# Designing a minibinder for RaiA

The target is the bacterial ribosome-associated translation inhibitor RaiA.

Target sequence: MEIPLQINFRNMEPSAAVEARVREKAKKLEQYVHHLTSCRVVVEAPHRHQRKGNIYHVRIEMGVPRKPELVVSNEREENHAHEDVYIAIRDAFATAERQLRNYSEKMEGKTNRRLPPDPGS

Starting binder sequence: MRIEFSGELENGTLTVEAVFRDEEGNRKSISVRRAEVTTLEEVVEVLRIFLEEALRLLEEELAQ

In silico complex, binder last:
């Protein structure tokens, strides 16, 4: 199913391999929502002025109908896990999946606005 | 665990964010963002939605 996926790379060269992995993970998000209106993923390589290693930051912005845009991000400053961009992507999408599942389950209570049925039908 | 909340309303866009930092240095954040927020009622609705999601993420962090 088609989702409007936008992938931005910051402080790094675009990578087809990273892009493919992001597209794969984003496709799985569709399993948890009926109508994701947008998805923007920002993959940012660390700058050297950070206090710890080379930690990748992954930010996922998700549009859900009739609700505020949901944004999650993960970073890991110890054990160097997010020095691997693919692990950073995996972890950020794991968080997004968990939050989105619950977020979308409450987006519609069947009929929140109810007009009386027309008895003359 | 350190829990930081922040919010910004600029040019009608309301962003509210929670950052959770454990003692191992791991950070996770979650925020919600809505454009064209002009009334107090709208601000309250966004805050209510935000808190529900932030608490859900917090529960996950405390379970680990």
């Amino acid at each position: 199913m088609e989702i409007p996926l936008q992938i931005n790379f910051r402080n790094m060269e675009p990578s087809a391999a990273v892009e493919a992995r992001v597209r794969e993970k984003a496709k799985k998000l569709e399993q948890y929502v009926h109508h994701l209106t947008s998805c923007r993923v920002v993959v940012e390589a660390p700058h050297r002025h950070q206090r710890k290693g080379n930690i990748y930051h992954v930010r996922i912005e998700m549009g859900v109908p009739r609700k505020p845009e949901l944004v999650v991000s993960n970073e890991r400053e110890e054990n160097h896990a997010h020095e691997d961009v693919y692990i950073a992507i995996r972890d950020a999408f794991a968080t997004a999946e968990r939050q989105l599942r619950n977020y979308s389950e409450k987006m519609e209570g069947k009929t929140n606005r109810r007009l009386p049925p027309d008895p003359g039908s | 665990m350190r829990i930081e909340f922040s919010g910004e309303l600029e040019n009608g866009t309301l962003t509210v964010e929670a950052v959770f930092r454990d003692e191992e240095g791991n950070r996770k954040s979650i925020s919600v963002r809505r454009a064209e927020v002009t009334t107090l009622e709208e601000v309250v609705e966004v805050l209510r939605i935000f808190l529900e999601e932030a608490l859900r993420l917090l529960e996950e962090e405390l379970a680990q």

All structures and binding effects here are model predictions, not experimental findings.

## 1. Asn26 to Glu, Val32 to Met and Arg34 to Trp

With these three binder mutations, predicted binding appears greatly diminished. All lie on the binder's third strand, which pairs with a target strand through backbone hydrogen bonds. In the starting design, Asn26 hydrogen bonds to and rests against the target's Arg76, while Val32 and Arg34 press on the target's Pro68. The variant has no reliable pose. Bulkier side chains may crowd the proline, but the mutations cannot be judged separately.

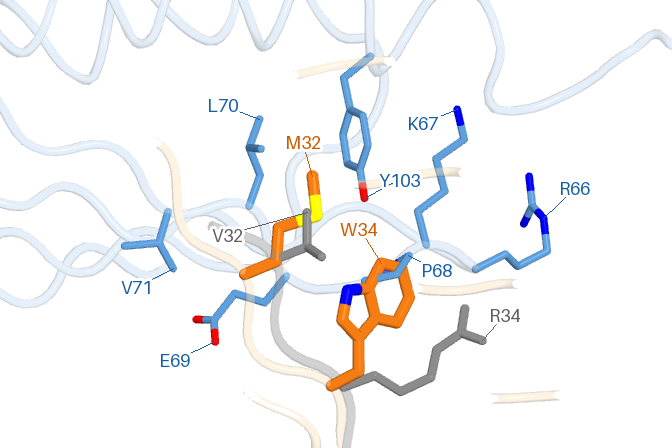
Arg34 to Trp and Val32 to Met near the target's Lys67, Pro68 and Leu70, laid onto the earlier pose, with old side chains gray, new ones orange and target residues blue. The close-ups each come from a single predicted structure, whose polar contacts are dashed; some don't hold up in repeat predictions, and the text doesn't count them.

## 2. Arg27 to Pro

Our note on Arg27 to Pro reads: probably a far worse binder, by prediction. Arg27 pairs its backbone with the target's Glu75 and forms salt bridges with Glu75 and Glu77. Proline has neither a charge nor a backbone NH and fits poorly in paired strands, which may explain why the model cannot place this variant confidently.

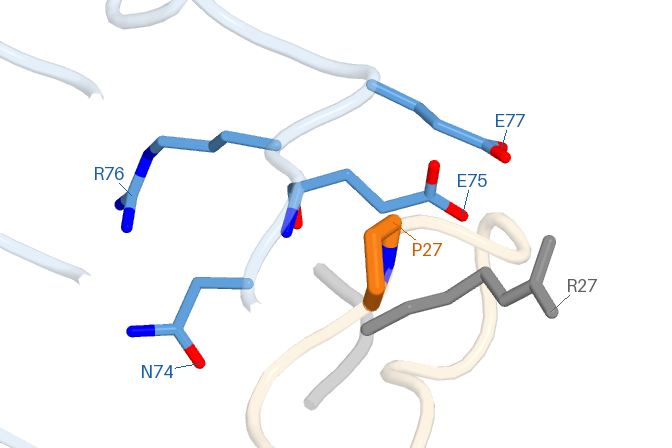
Arg27 to Pro, laid onto the earlier pose, near the target's Glu75 and Glu77.

## 3. Ser31 to Trp

Think of Ser31 to Trp as a large downgrade to predicted binding. Ser31 sits within the paired strand, hydrogen bonded backbone to backbone with the target's Val71. No dependable pose emerges with tryptophan, suggesting that its large ring lacks room where the strands meet.

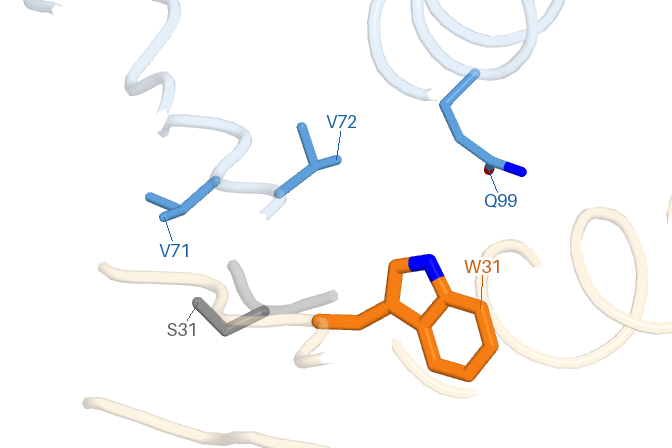
Ser31 to Trp, laid onto the earlier pose, near the target's Val71, Val72 and Gln99.

## 4. Val32 to Ile

So, the Val32 to Ile variant versus the running best: the variant is predicted to bind more weakly. Valine touches the target's Pro68, and isoleucine keeps that contact while also reaching the target's Leu70 and Tyr103. The contacts do not explain the loss, a reminder that touching more residues need not mean fitting better.

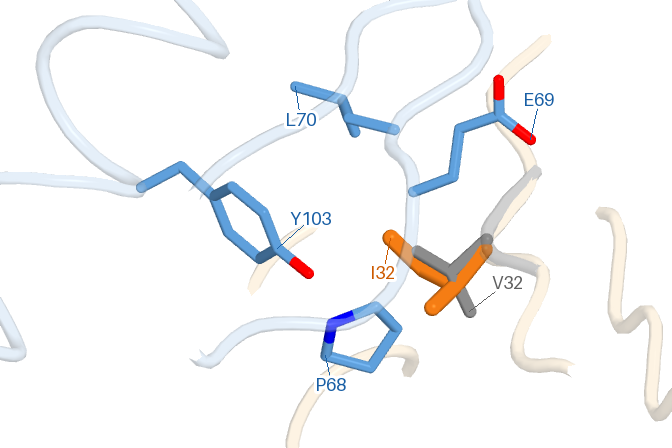
Val32 to Ile near the target's Pro68, Leu70 and Tyr103.

## 5. Asn26 to Gln, Arg33 to Tyr and Glu53 to Gln

In the presence of these mutations, modelled binding appears sharply diminished. Arg33 pairs its backbone with the target's Glu69 and makes salt bridges to Glu61 and Glu69, which neutral tyrosine cannot do. The step also alters Asn26, against the target's Arg76, and the helix residue Glu53, against the target's Tyr103. The resulting pose is uncertain, and the lost charge is only one possible cause.

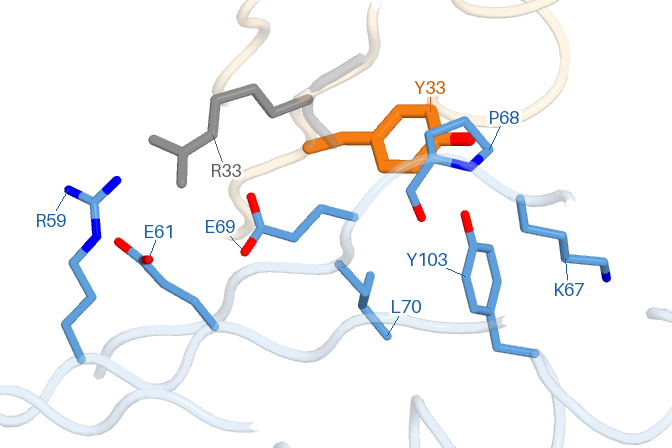
Arg33 to Tyr, laid onto the earlier pose, near the target's Arg59, Glu61 and Glu69.

## 6. Glu53 to Asp

We annotate Glu53 to Asp as probably a much worse binder in the model. Glu53 extends from the binder's helix to lie against the target's Tyr103. Aspartate keeps the charge but is a carbon shorter and less comfortable in helices. Either difference could underlie the lack of a trustworthy pose.

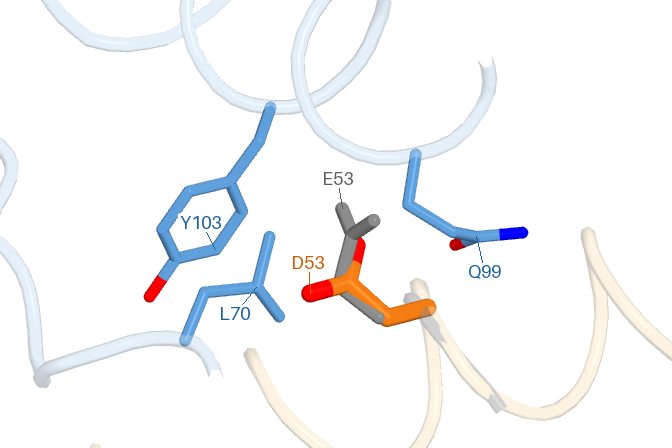
Glu53 to Asp, laid onto the earlier pose, near the target's Gln99 and Tyr103.

## 7. Arg34 to Tyr

Think of Arg34 to Tyr as a steep downgrade to computed binding. Arg34 leans on the target's Pro68, and with tyrosine the model finds no convincing arrangement. Aromatic rings often stack well on proline, but this site may prefer a flexible or positive side chain, consistent with the tryptophan variant in step 1.

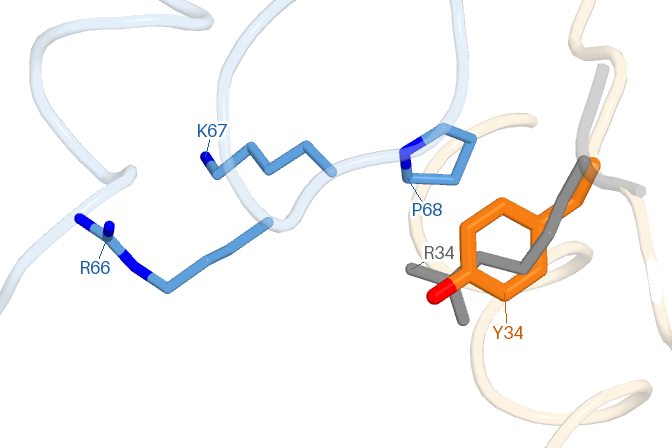
Arg34 to Tyr, laid onto the earlier pose, near the target's Arg66, Lys67 and Pro68.

## 8. Val32 to Lys, Ile49 to Phe and Glu53 to Leu

Set against the running best, this variant is predicted to bind more weakly. The original residues together cover the target's Pro68 and Tyr103. The variant docks differently: Lys32 hydrogen bonds to the backbone of the target's Glu2, while Phe49 and Leu53 meet the target's Pro4. Added charge and bulk may spoil the original nonpolar fit, though no single mutation can be blamed.

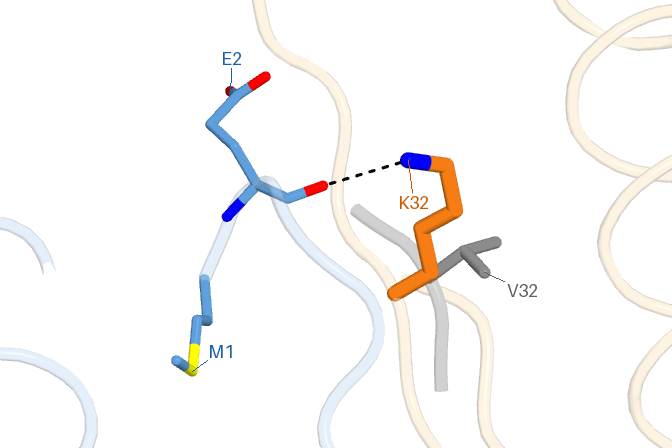
Val32 to Lys near the target's Met1 and Glu2, with the old binder laid onto the new pose.

## 9. Ser29 to Lys

In the presence of Ser29 to Lys, predicted binding appears strongly diminished. Ser29 holds the target's Ser73 through both backbone pairing and a side-chain hydrogen bond. Lysine leaves the pose unresolved, perhaps because a long, charged chain cannot replace a small hydroxyl group at such close range.

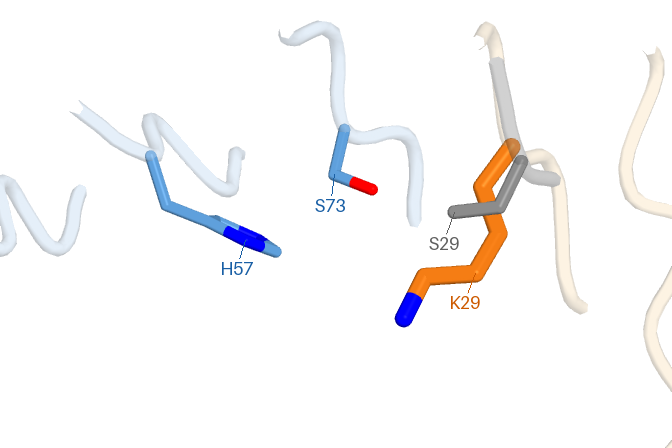
Ser29 to Lys near the target's His57 and Ser73.

## 10. Ile30 to Leu, Glu53 to Met and Leu57 to Gln

The note for this trio reads: probably a worse binder, as modelled. Ile30 nestles against the target's Leu70, Val72 and Gln99. On the binder's helix, Glu53 meets the target's Tyr103, and Leu57 only grazes Thr95 and Gln99. The mutations reshape the packing around the target's helix, but without a reliable pose we cannot tell which matters.

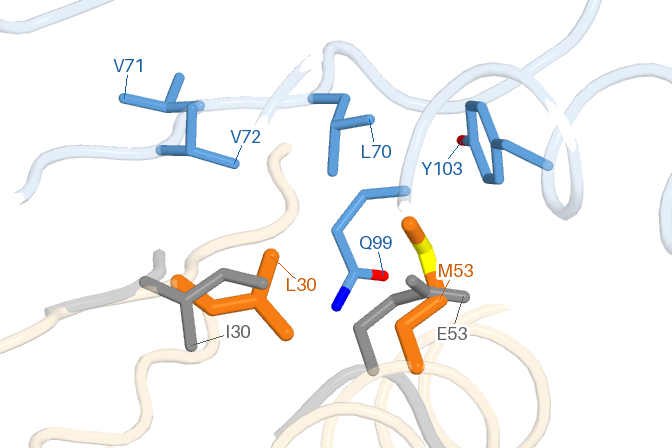
Ile30 to Leu and Glu53 to Met near the target's Leu70, Val72, Gln99 and Tyr103.

## 11. Glu24 to Ser

Think of Glu24 to Ser as an upgrade to predicted binding. Glu24 lies in a binder loop and just brushes the target's Glu78, whereas serine makes no lasting target contact. The gain may come from removing a negative charge near an acidic target loop. Ser24 is carried forward in the new running best.

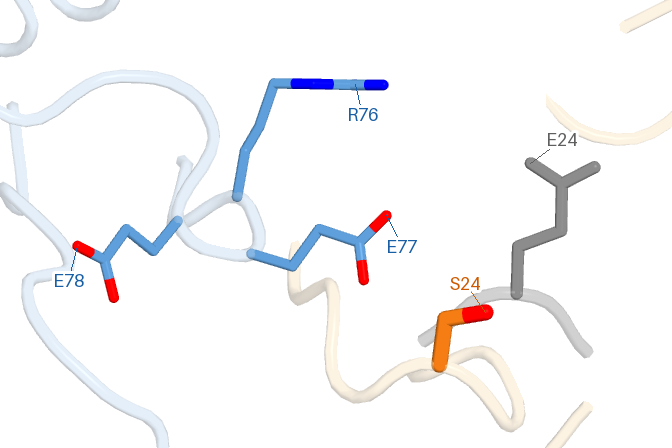
Glu24 to Ser near the target's Arg76, Glu77 and Glu78.

## 12. Arg27 to Met, Lys28 to Ile and Ile49 to Val

So, this variant versus the running best: the variant is expected to bind far more weakly. Met27 rests on the target's Arg76 and Glu77, giving up arginine's salt bridge and backbone pairing with Glu75. Ile28 loses lysine's contact with the target's Asn74, while Val49 still touches the target's Pro68 and Tyr103.

The binder shifts, so its Ser29 no longer pairs with the target's Ser73 and its Ile30 leaves Val72 and Gln99. New contacts, including a salt bridge from the binder's Glu4 to the target's Arg76, apparently cannot make up for the disrupted strand pairing.

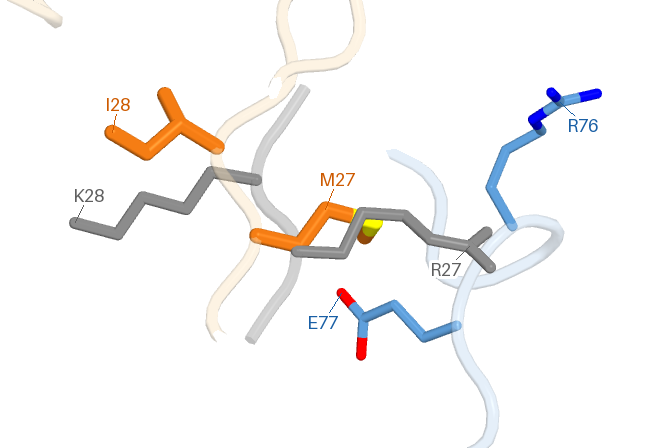
Arg27 to Met and Lys28 to Ile near the target's Arg76 and Glu77, with the old binder laid onto the new pose.

## 13. Ser29 to Thr, Leu51 to Ala and Leu57 to Met

In the presence of these mutations, predicted binding appears enhanced. Thr29 preserves serine's hydrogen bonds to the target's Ser73, and its branched shape generally suits strands. Met57 settles against the target's Gln99, which leucine only skimmed. Position 51 makes no stable target contact as either residue. The binder's Asn26 also gains a hydrogen bond to the backbone of the target's Glu78. No mutation can claim the credit alone, and all three join Ser24 in the running best.

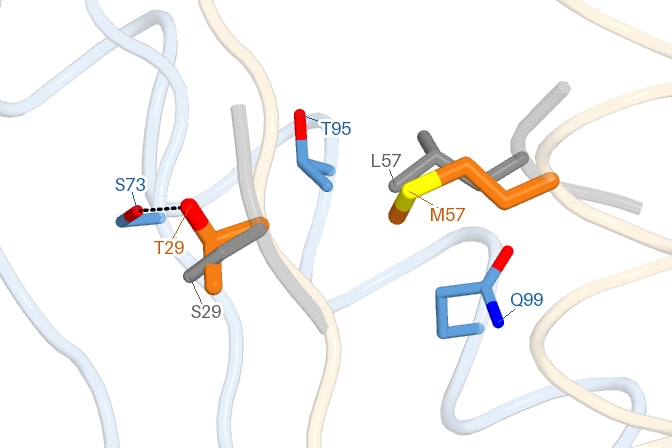
Ser29 to Thr and Leu57 to Met near the target's Ser73, Thr95 and Gln99.

## 14. Asn26 to Asp, Lys28 to Tyr and Thr29 to Val

We mark this combination as probably a far worse binder, by prediction. Asn26 hydrogen bonds to the target's Glu77 and Glu78, where aspartate would bring a like charge and lose the amide donor. Valine lacks the hydroxyl that Thr29 offers the target's Ser73, and tyrosine puts a ring where Lys28 meets the target's Asn74. Any of these could account for the absence of a credible pose.

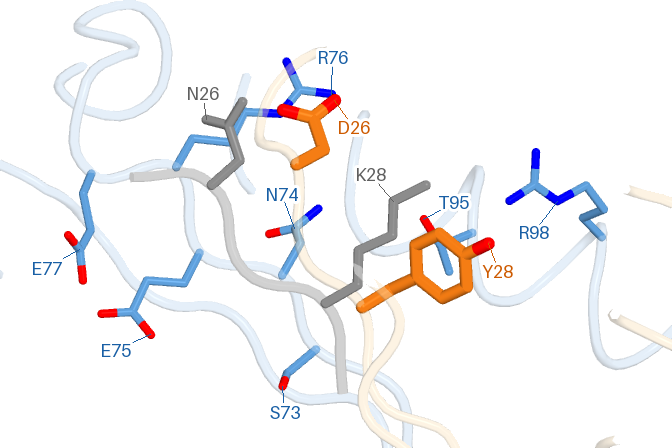
Asn26 to Asp and Lys28 to Tyr near the target's Asn74, Arg76, Glu77 and Arg98.

## 15. Arg27 to Lys, Ile30 to Leu and Arg56 to Lys

Think of this set as roughly neutral for predicted binding. Lys27 keeps the backbone pairing and salt bridge with the target's Glu75. Leu30 retains the target's Gln99 but loses Leu70. Arg56 lies against the target's Asn102, close to the like charge of Lys106, whereas Lys56 hydrogen bonds to the target's backbone at Gln99 and Arg101. These conservative changes seem tolerated together, but the running best stands.

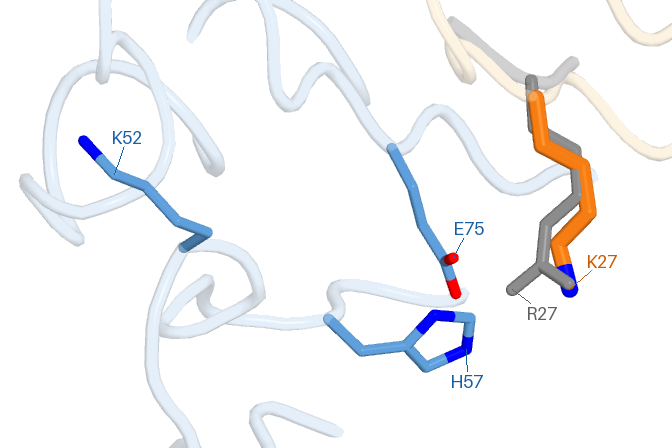
Arg27 to Lys near the target's Lys52, His57 and Glu75.

## 16. Ile30 to Val

So, Ile30 to Val versus the running best: the two are predicted to bind about equally. The smaller valine only brushes the target's Leu70 and Gln99, where isoleucine sits firmly. The binder's Glu53 gains a hydrogen bond to the target's Gln99, which may offset the looser packing. Ile30 is retained.

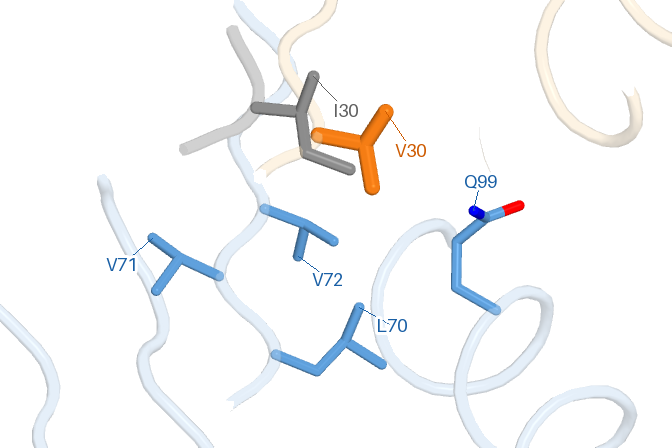
Ile30 to Val near the target's Leu70, Val71, Val72 and Gln99.

## 17. Arg27 to Gly

In the presence of Arg27 to Gly, modelled binding appears diminished. Glycine preserves backbone pairing with the target's Glu75 but loses the salt bridge. The binder's Arg21 picks up a bridge to Glu75, while its Val32 slips off the target's Pro68. Together with step 15, this suggests that a positive side chain helps here, although glycine's flexibility may also loosen the strand.

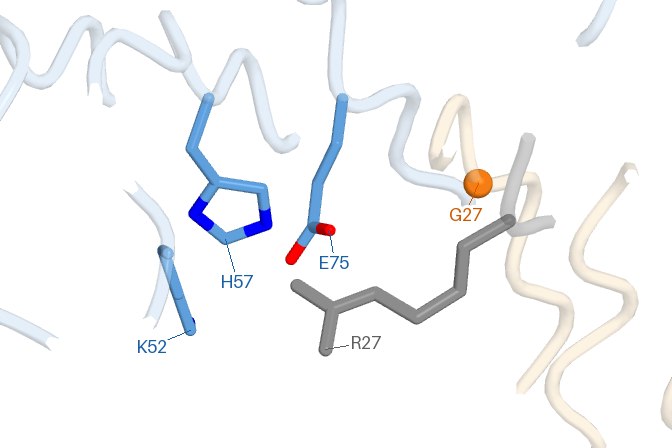
Arg27 to Gly near the target's Lys52, His57 and Glu75.

## What RaiA wants from a binder

The best design comes from step 13 and carries Glu24 to Ser, Ser29 to Thr, Leu51 to Ala and Leu57 to Met. It is predicted to bind far better than the start, with a confidently modelled interface.

Final binder sequence: MRIEFSGELENGTLTVEAVFRDESGNRKTISVRRAEVTTLEEVVEVLRIFAEEALRMLEEELAQ

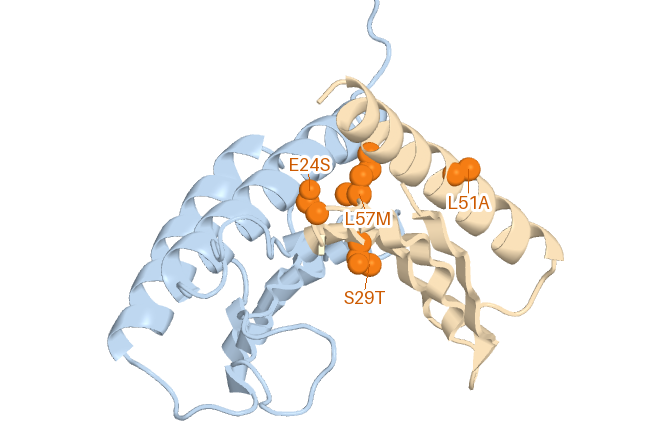
The final complex, with the target pale blue, the binder pale orange and side chains that differ from the start as orange spheres.

The predictions favor a binder strand whose residues 27, 29, 31 and 33 pair with the target's Glu75, Ser73, Val71 and Glu69. Along it, they favor a positive charge at 27, a small hydroxyl side chain at 29 and serine over tryptophan at 31. Arg33 suits the target's Glu61 and Glu69, and Asn26 supplies hydrogen bonds to the target's acidic loop, though neither is tested alone.

For packing, the predictions favor a modest aliphatic residue at binder position 30, with Val32, Arg34 and Ile49 around the target's Pro68. The best design's helix sets Glu53 against the target's Gln99 and Tyr103, and Met57 against Gln99. Its Glu52 and Glu60 form salt bridges with the target's Lys106 and Arg98.

On the binder, the predictions argue against glutamate at 24, proline or glycine at 27, lysine at 29, aromatic rings at 31 or 34, side chains larger than valine at 32, and aspartate at 53.